Reading a minibinder's interface with a RelE/ParE toxin

The target is a type II toxin-antitoxin system RelE/ParE family toxin from Gordonibacter urolithinfaciens: MPKVIISEEFVEATAEVYSERVFNDLYRLVEMLEALPELGSTELPYAIKKRFGKDCRKIVIAPFDILYRYDKVEDTVYVAALIHQRRVH

The starting design is a 90-residue minibinder: MKLKELLELLRKLRRQLKAYARIRNTAFIEMFIGLSELLIREIEKAKKNGEELSPKAREKIERYLKRASKKINDPEFREIIAKIEEVLKQ

Folding the sequences together gives this model.
């Protein structure tokens, strides 16, 4: 199973999540990435790929997008960001 | 409020989480370690500046404790949480 590394940016954003339902969904997602690191979509805007890398993936837990990447060589998931969907535009 | 006592208790909680991580590290434990570090820094800043803890920071601590207590059943861990809750009510 891959190692999961969580960015400070993601942690800071998670601390601002008031909804217990959304928080529980986020925590389950992070655990699921340990089993299925390639679950997320690679169909991302160029601006996101430029900032987070071409191998960046997205999973949606409304109203948030979770951005991460999976390094197959290191078998490591890097959870990069939790972004409120209105702020992506 | 006793920011020194609050800080000591949160640092103790973080040490317990790091002990769990050495035995069985999971993404869940890493999230709660990171959250504890964030909260500790906020309390350290308030203490250094001679300020009271902001209502927003207090709410973050309360949410953290509620979420952690739902996920960790260890009696020692829950005892630390209970002590922090008592300090927050002062």
């Amino acid at each position: 199973m891959p190692k999961v590394i969580i960015s400070e940016e993601f942690v800071e954003a998670t601390a601002e999540v008031y909804s217990e339902r959304v928080f529980n969904d986020l925590y389950r997602l992070v655990e699921m990435l340990e089993a299925l690191p390639e679950l997320g979509s690679t169909e991302l805007p160029y601006a996101i790929k430029k900032r987070f890398g071409k191998d960046c993936r997205k999973i949606v837990i409304a109203p948030f997008d979770i951005l991460y990447r999976y390094d197959k060589v290191e078998d490591t998931v890097y959870v990069a960001a939790l972004i409120h969907q209105r702020r992506v535009h | 409020m006793k920011l020194k006592e609050l800080l000591e208790l949160l640092r103790k909680l973080r040490r317990q989480l790091k002990a769990y991580a050495r035995i069985r590290n999971t993404a869940f434990i890493e999230m709660f370690i990171g959250l504890s570090e964030l909260l500790i820094r906020e309390i350290e800043k308030a203490k250094k500046n001679g300020e009271e803890l902001s209502p927003k920071a207090r709410e973050k601590i309360e949410r953290y404790l509620k979420r952690a207590s739902k996920k960790i059943n260890d009696p020692e861990f829950r005892e630390i949480i209970a002590k922090i809750e008592e300090v927050l009510k002062q």

The site spans the target's helical residues between Phe10 and Glu34, the intervening loop from Val17 to Ser19, and strand residues Val4 and Ile6. The binder faces it with helices 2 and 3. All structures and binding effects here come from computation, not measurement. Each mutant alters the binder and is compared with the working design, the best so far.

1. Q: Binder Phe28, in helix 2, rests against the target's Tyr27. Where does p.Phe28Met land relative to the working design? A: On par, by prediction, so Phe28 stays. Methionine also reaches Tyr27, suggesting that this contact does not need an aromatic ring.

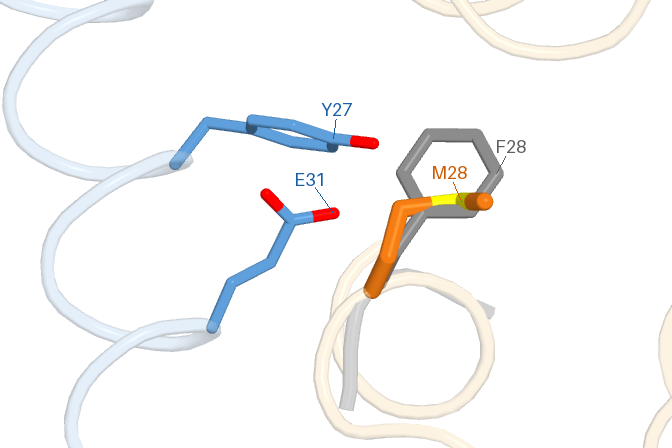
The p.Phe28Met change near target Tyr27 and Glu31, with the old side chain gray, the new one orange and target residues blue. These views use one predicted model apiece and draw its polar contacts as dashes; the text follows the consensus of the predictions, so the two can differ.

2. Q: Binder Leu35 touches target Val11 and Ala15. In helix 3, Arg63 hydrogen-bonds to the target's Ala15 backbone and lies against its Tyr18, while Lys71 meets its Tyr27. Is the binder improved by p.Leu35Lys/p.Arg63Gly/p.Lys71Phe? A: It appears not; predicted binding worsens greatly. No reliable placement emerges. Putting charge on a nonpolar patch and deleting the arginine side chain are both plausible causes.

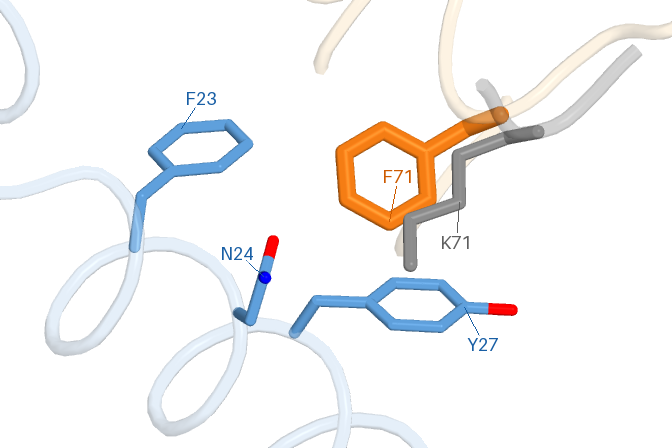
The p.Lys71Phe change with target Phe23, Asn24 and Tyr27.

3. Q: Binder Ala27 contacts target Val4, Val30 and Glu34, with a backbone hydrogen bond to the last. Binder Glu30 grazes target Ile6, and binder Phe32 meets target Phe23. Gain, loss or no change from p.Ala27Leu/p.Glu30Ala/p.Phe32Tyr? A: A large predicted loss. The old contacts persist and the leucine adds target Ile6, so the contacts do not explain the drop.

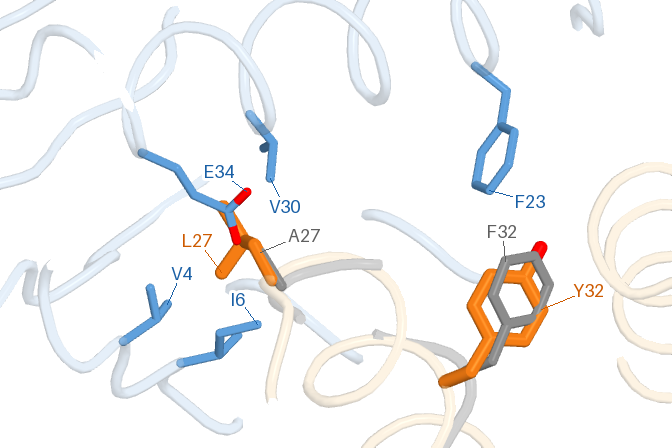
The p.Ala27Leu/p.Phe32Tyr changes with target Val4, Ile6, Phe23, Val30 and Glu34.

4. Q: Binder Arg67 hydrogen-bonds to the target's Val17 backbone, touches its Phe23 and forms a salt bridge with its Glu20. Binder Phe32 and Lys71 meet target Phe23 and Tyr27, respectively. Where does p.Phe32Tyr/p.Arg67Glu/p.Lys71Tyr land? A: Far below the working design in predicted binding. The binder's position becomes uncertain. Glutamate may be repelled by target Glu20, though that change is not tested alone.

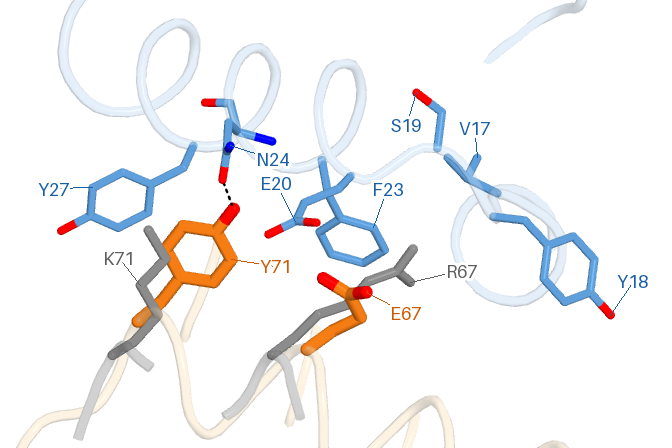
The p.Arg67Glu/p.Lys71Tyr changes with target Val17, Glu20, Phe23 and Tyr27.

5. Q: Binder Leu35, in helix 2, sits against target Val11 and Ala15. Is the binder improved by p.Leu35Trp? A: It appears not; modelled binding worsens. Tryptophan keeps those partners, reaches target Phe23 and hydrogen-bonds to target Thr14, while binder Met31 gains target Phe10. However, binder Phe32 loses Phe23, so the bulky ring may displace a useful neighbor.

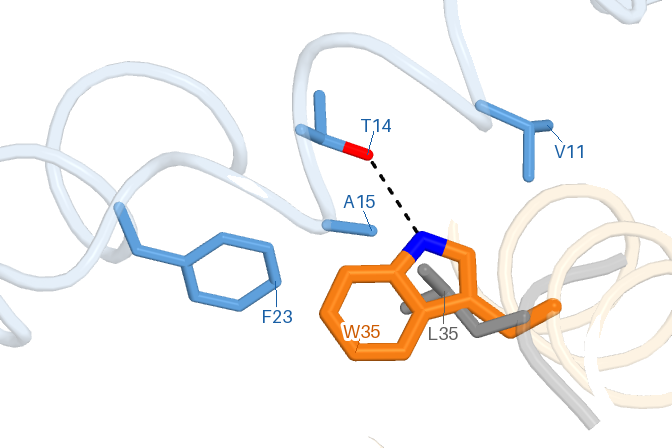
The p.Leu35Trp change with target Val11, Thr14, Ala15 and Phe23.

6. Q: Binder Phe32 touches target Phe23, while Arg63 and Arg67 bond to the target backbone at Ala15 and Val17. Gain, loss or no change from p.Phe32Thr/p.Arg63Glu/p.Arg67Met? A: A large computed loss, with no dependable docking. An aromatic ring and two hydrogen-bond donors disappear together, and their shares of the cost cannot be separated.

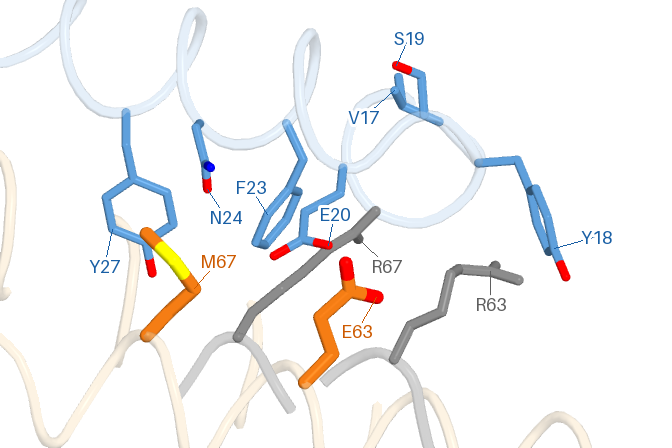
The p.Arg63Glu/p.Arg67Met changes with target Val17, Tyr18, Glu20 and Phe23.

7. Q: Binder Lys60, in helix 3, forms a salt bridge with target Glu16. Where does p.Lys60Glu land? A: Below the working design, by prediction. Two negative charges now sit close together, and binder Arg63 loses its bond to the target's Ala15 backbone. Repulsion probably unsettles this part of the interface.

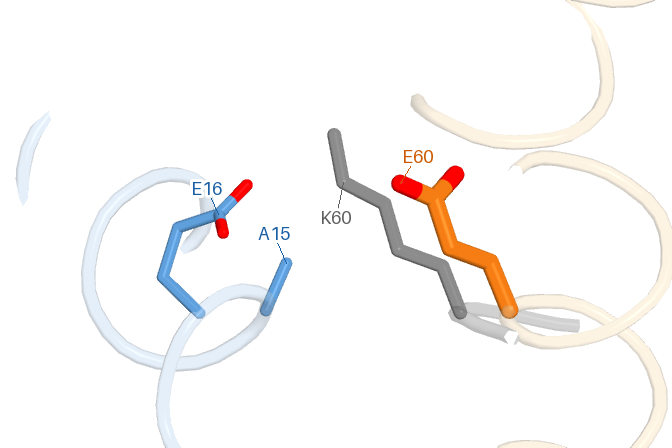
The p.Lys60Glu change with target Ala15 and Glu16.

8. Q: Binder Leu38 touches target Glu12, Arg63 engages target Ala15 and Tyr18, and Lys71 lies along target Tyr27. Is the binder improved by p.Leu38Met/p.Arg63Asn/p.Lys71Glu? A: It appears not; expected binding falls sharply. The methionine adds target Ala15 and the glutamate still meets Tyr27, but the asparagine only skims target Tyr18 and Glu20. It may be too short to supply arginine's backbone bond, although the other changes could contribute.

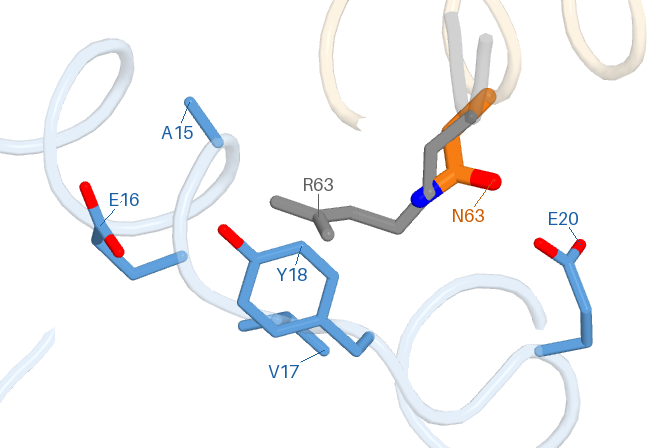
The p.Arg63Asn change with target Ala15, Tyr18 and Glu20.

9. Q: Binder Leu38, in helix 2, leans on the target's acidic Glu12. Gain, loss or no change from p.Leu38Arg? A: A large predicted loss. Arginine keeps the contact and adds a salt bridge to Glu12, so the contacts offer no explanation. An attractive-looking charge pair does not guarantee a better design.

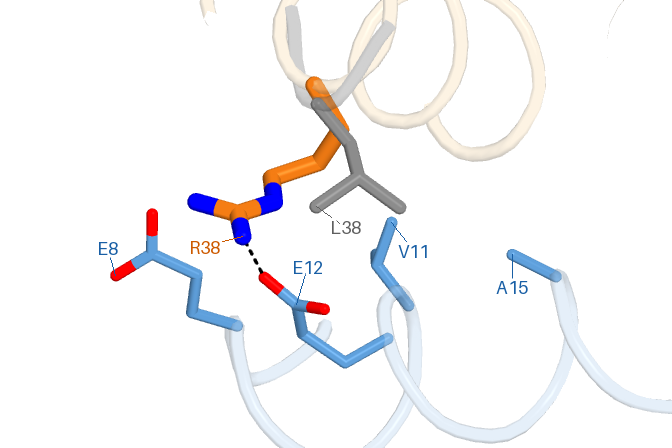
The p.Leu38Arg change with target Glu8, Val11, Glu12 and Ala15.

10. Q: Binder Arg63 reaches the target's Ala15 backbone and Tyr18 side chain. Where does p.Arg63Val land? A: Far below the working design in the prediction. Valine loses both interactions and merely brushes target Glu20. This isolated change suggests that arginine's length and hydrogen-bonding tip matter, consistent with the poor results of mutants carrying glycine, glutamate or asparagine here.

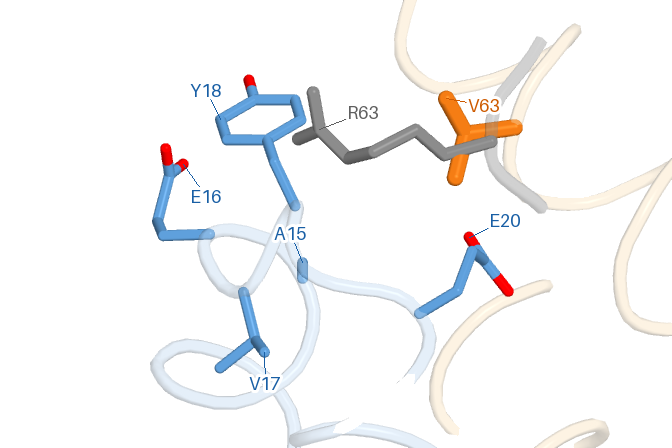
The p.Arg63Val change with target Ala15, Tyr18 and Glu20.

11. Q: Binder Lys71, in helix 3, lies against target Tyr27. Is the binder improved by p.Lys71His? A: It appears not; predicted binding is about the same, and Lys71 stays. Histidine keeps Tyr27 and adds a hydrogen bond to target Asn24, which may simply replace a bond to water.

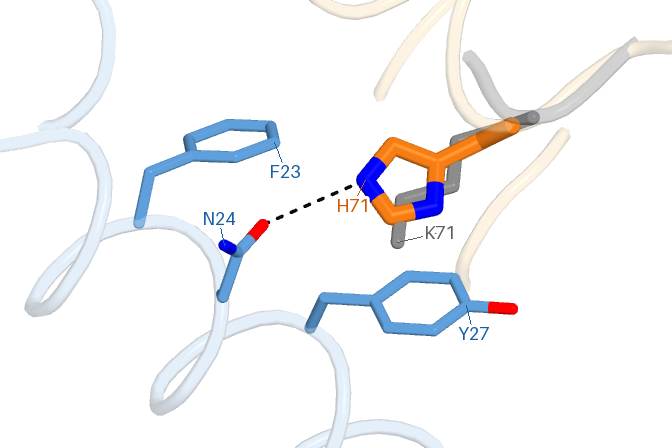
The p.Lys71His change with target Phe23, Asn24 and Tyr27.

12. Q: Binder Ala27 sits among target Val4, Val30 and Glu34, while Arg63 and Arg67 hold the backbone around the target's loop. Gain, loss or no change from p.Ala27Arg/p.Arg63Glu/p.Arg67Trp? A: A large modelled loss, and the complex has no trustworthy arrangement. Replacing Arg63 could be enough, so little can be inferred about the other positions.

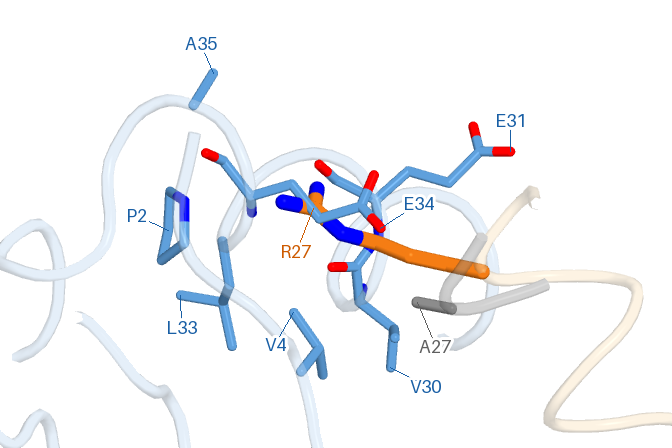
The p.Ala27Arg change, overlaid on the working design's pose, with target Val4, Val30, Glu31 and Glu34.

13. Q: Binder Phe28 has the target's Tyr27 ring as its partner. Where does p.Phe28Asn land? A: Far above the working design in predicted binding, and it takes over that role. Asparagine touches target Tyr27 and Val30 and hydrogen-bonds to the Tyr27 backbone. Binder Phe32 gains Tyr27, while binder Ala27 loses Val30. The small amide probably helps by making a bond that neither phenylalanine nor methionine can offer.

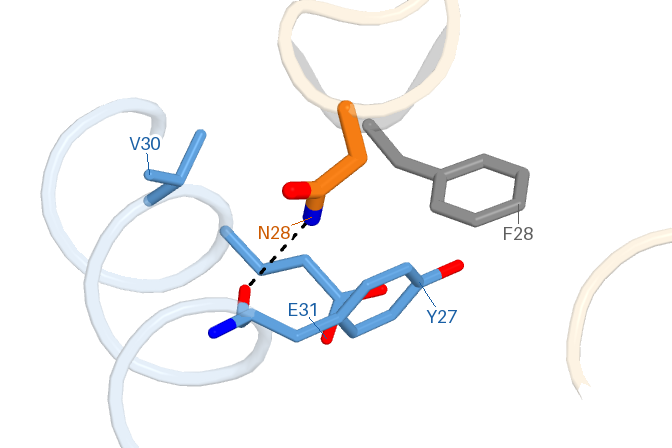
The p.Phe28Asn change with target Tyr27, Val30 and Glu31.

14. Q: Binder Ala27 now touches target Val4 and Glu34, Lys60 pairs with target Glu16, and Lys66 grazes target Glu20. Is the binder improved by p.Ala27Met/p.Lys60His/p.Lys66Arg? A: It appears not; computed binding worsens greatly. The methionine adds target Ile6, Val30 and Val79, and binder Leu38 gains target Val11. The histidine loses the salt bridge, while the arginine stays peripheral. The missing charge pair or crowding at binder position 27 could be responsible.

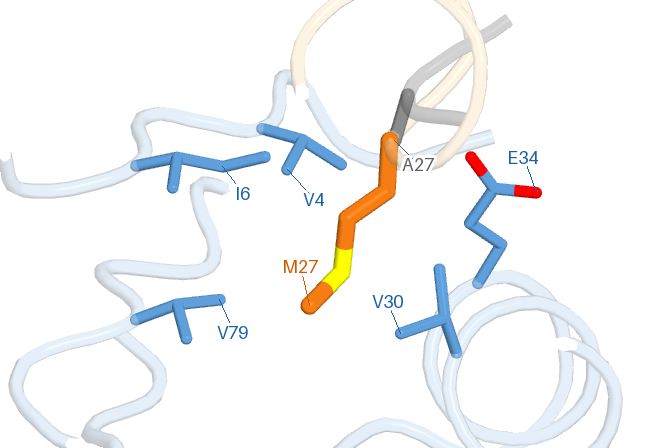
The p.Ala27Met change with target Val4, Ile6, Val30, Glu34 and Val79.

15. Q: Binder Ala27 bonds through its backbone to target Glu34, Leu35 covers target Val11 and Ala15, and Leu38 meets target Glu12. Gain, loss or no change from p.Ala27Trp/p.Leu35Thr/p.Leu38Tyr? A: A large predicted loss. The tryptophan spreads onto target Tyr27, Val30 and Glu31 but loses the Glu34 bond, and the threonine scarcely reaches its partners. Binder Asn28 trades its bond to the Tyr27 backbone for another to that residue, and Phe32 loses target Phe23. New hydrogen bonds, including the tyrosine's to target Glu16, apparently cannot offset this disruption.

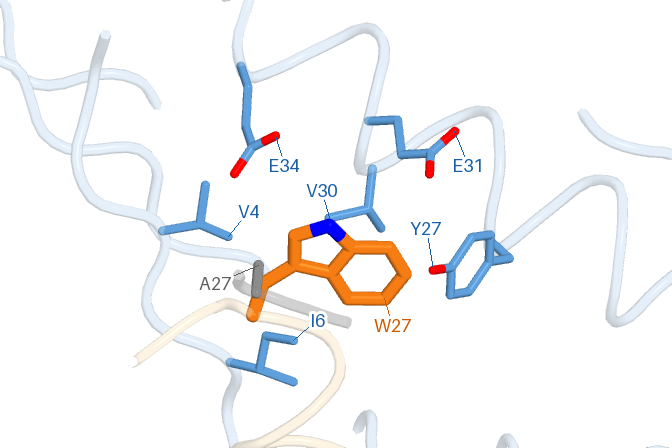
The p.Ala27Trp change with target Val4, Tyr27, Val30, Glu31 and Glu34.

16. Q: Binder Met31, in helix 2, contacts target Ile6 and Phe10. Where does p.Met31Trp land? A: Above the working design, by prediction, so it is carried forward alongside Asn28. Tryptophan keeps both partners, adds target Thr14, Phe23, Leu26 and Tyr27, and hydrogen-bonds to Thr14. Its ring seems to fill a largely nonpolar pocket that methionine only partly occupies.

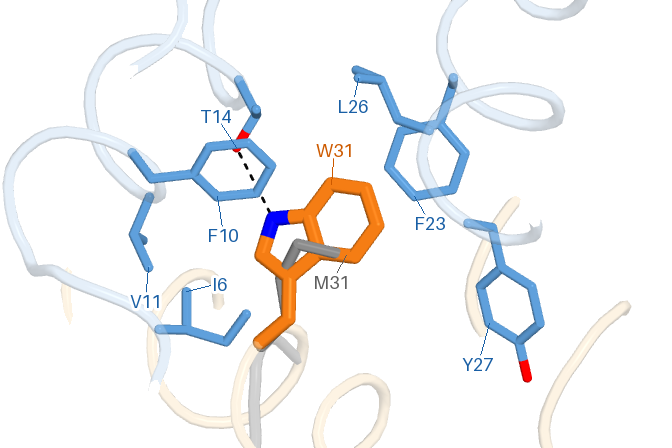
The p.Met31Trp change with target Ile6, Phe10, Thr14, Phe23, Leu26 and Tyr27.

17. Q: Binder Thr26, in a loop, skims target Glu34. Binder Ala27 touches target Val4 and bonds to Glu34, while Lys56 now only brushes target Glu16 and Tyr18. Is the binder improved by p.Thr26Ser/p.Ala27Gly/p.Lys56His? A: It appears so; predicted binding improves, and all three changes are kept. The serine remains marginal, and the glycine gives up Val4 but retains the backbone bond. The histidine hydrogen-bonds to Glu16, and binder Lys60 gains target Ala15. Less bulk or the new bond may help, but no change is isolated.

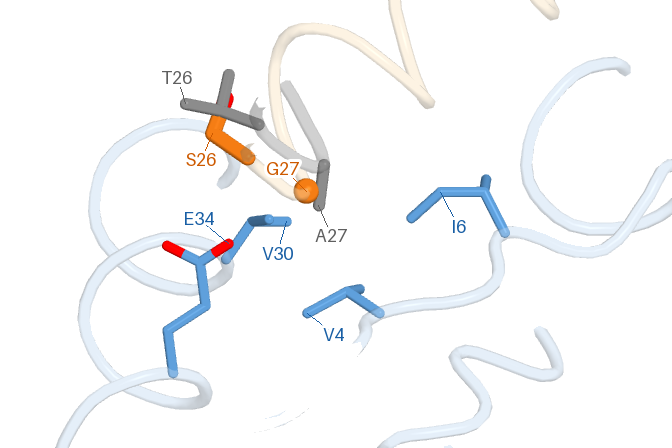
The p.Thr26Ser/p.Ala27Gly changes with target Val4, Ile6, Val30 and Glu34.

The best design overall carries p.Thr26Ser/p.Ala27Gly/p.Phe28Asn/p.Met31Trp/p.Lys56His. Its interface is confidently modelled, and it is predicted to bind far better than the start: MKLKELLELLRKLRRQLKAYARIRNSGNIEWFIGLSELLIREIEKAKKNGEELSPHAREKIERYLKRASKKINDPEFREIIAKIEEVLKQ

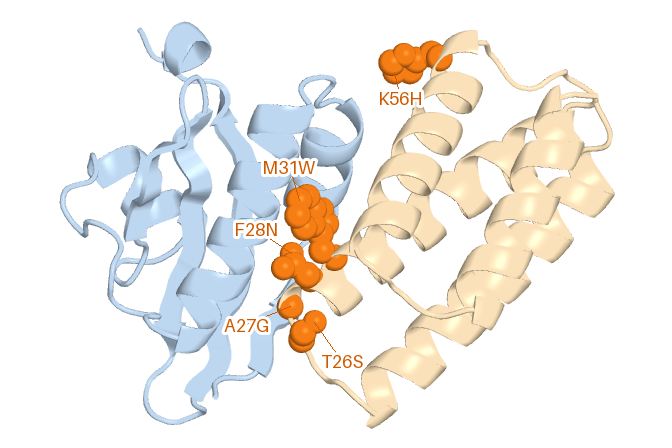
The whole final complex, with the target pale blue, the binder pale orange and side chains that differ from the start as orange spheres.

Along binder helix 2, the predictions favor a large aromatic at position 31, filling the pocket around target Ile6, Phe10, Phe23 and Leu26 and bonding to Thr14. They favor a small amide at 28 that reaches the target's Tyr27 backbone. Binder Phe32 covers target Phe23 and Tyr27, while leucines at 35 and 38 cover the target's Val11, Glu12 and Ala15. A small residue at binder position 27, bonded through its backbone to target Glu34, also looks preferable, though every test there includes other changes.

Along helix 3, the predictions favor Arg63 against the target's Ala15 backbone and Tyr18, and a positive charge at 60 facing target Glu16, which binder His56 also engages. Arg67 links the target's loop backbone and Glu20 and seems worth keeping, although it is never changed alone. Position 71 accepts lysine or histidine beside target Tyr27.

The predictions argue against shortening binder Arg63, placing an acid at 60, or putting tryptophan at 35 or arginine at 38. They favor added bulk where the target has room for it, with the surrounding backbone hydrogen bonds left intact.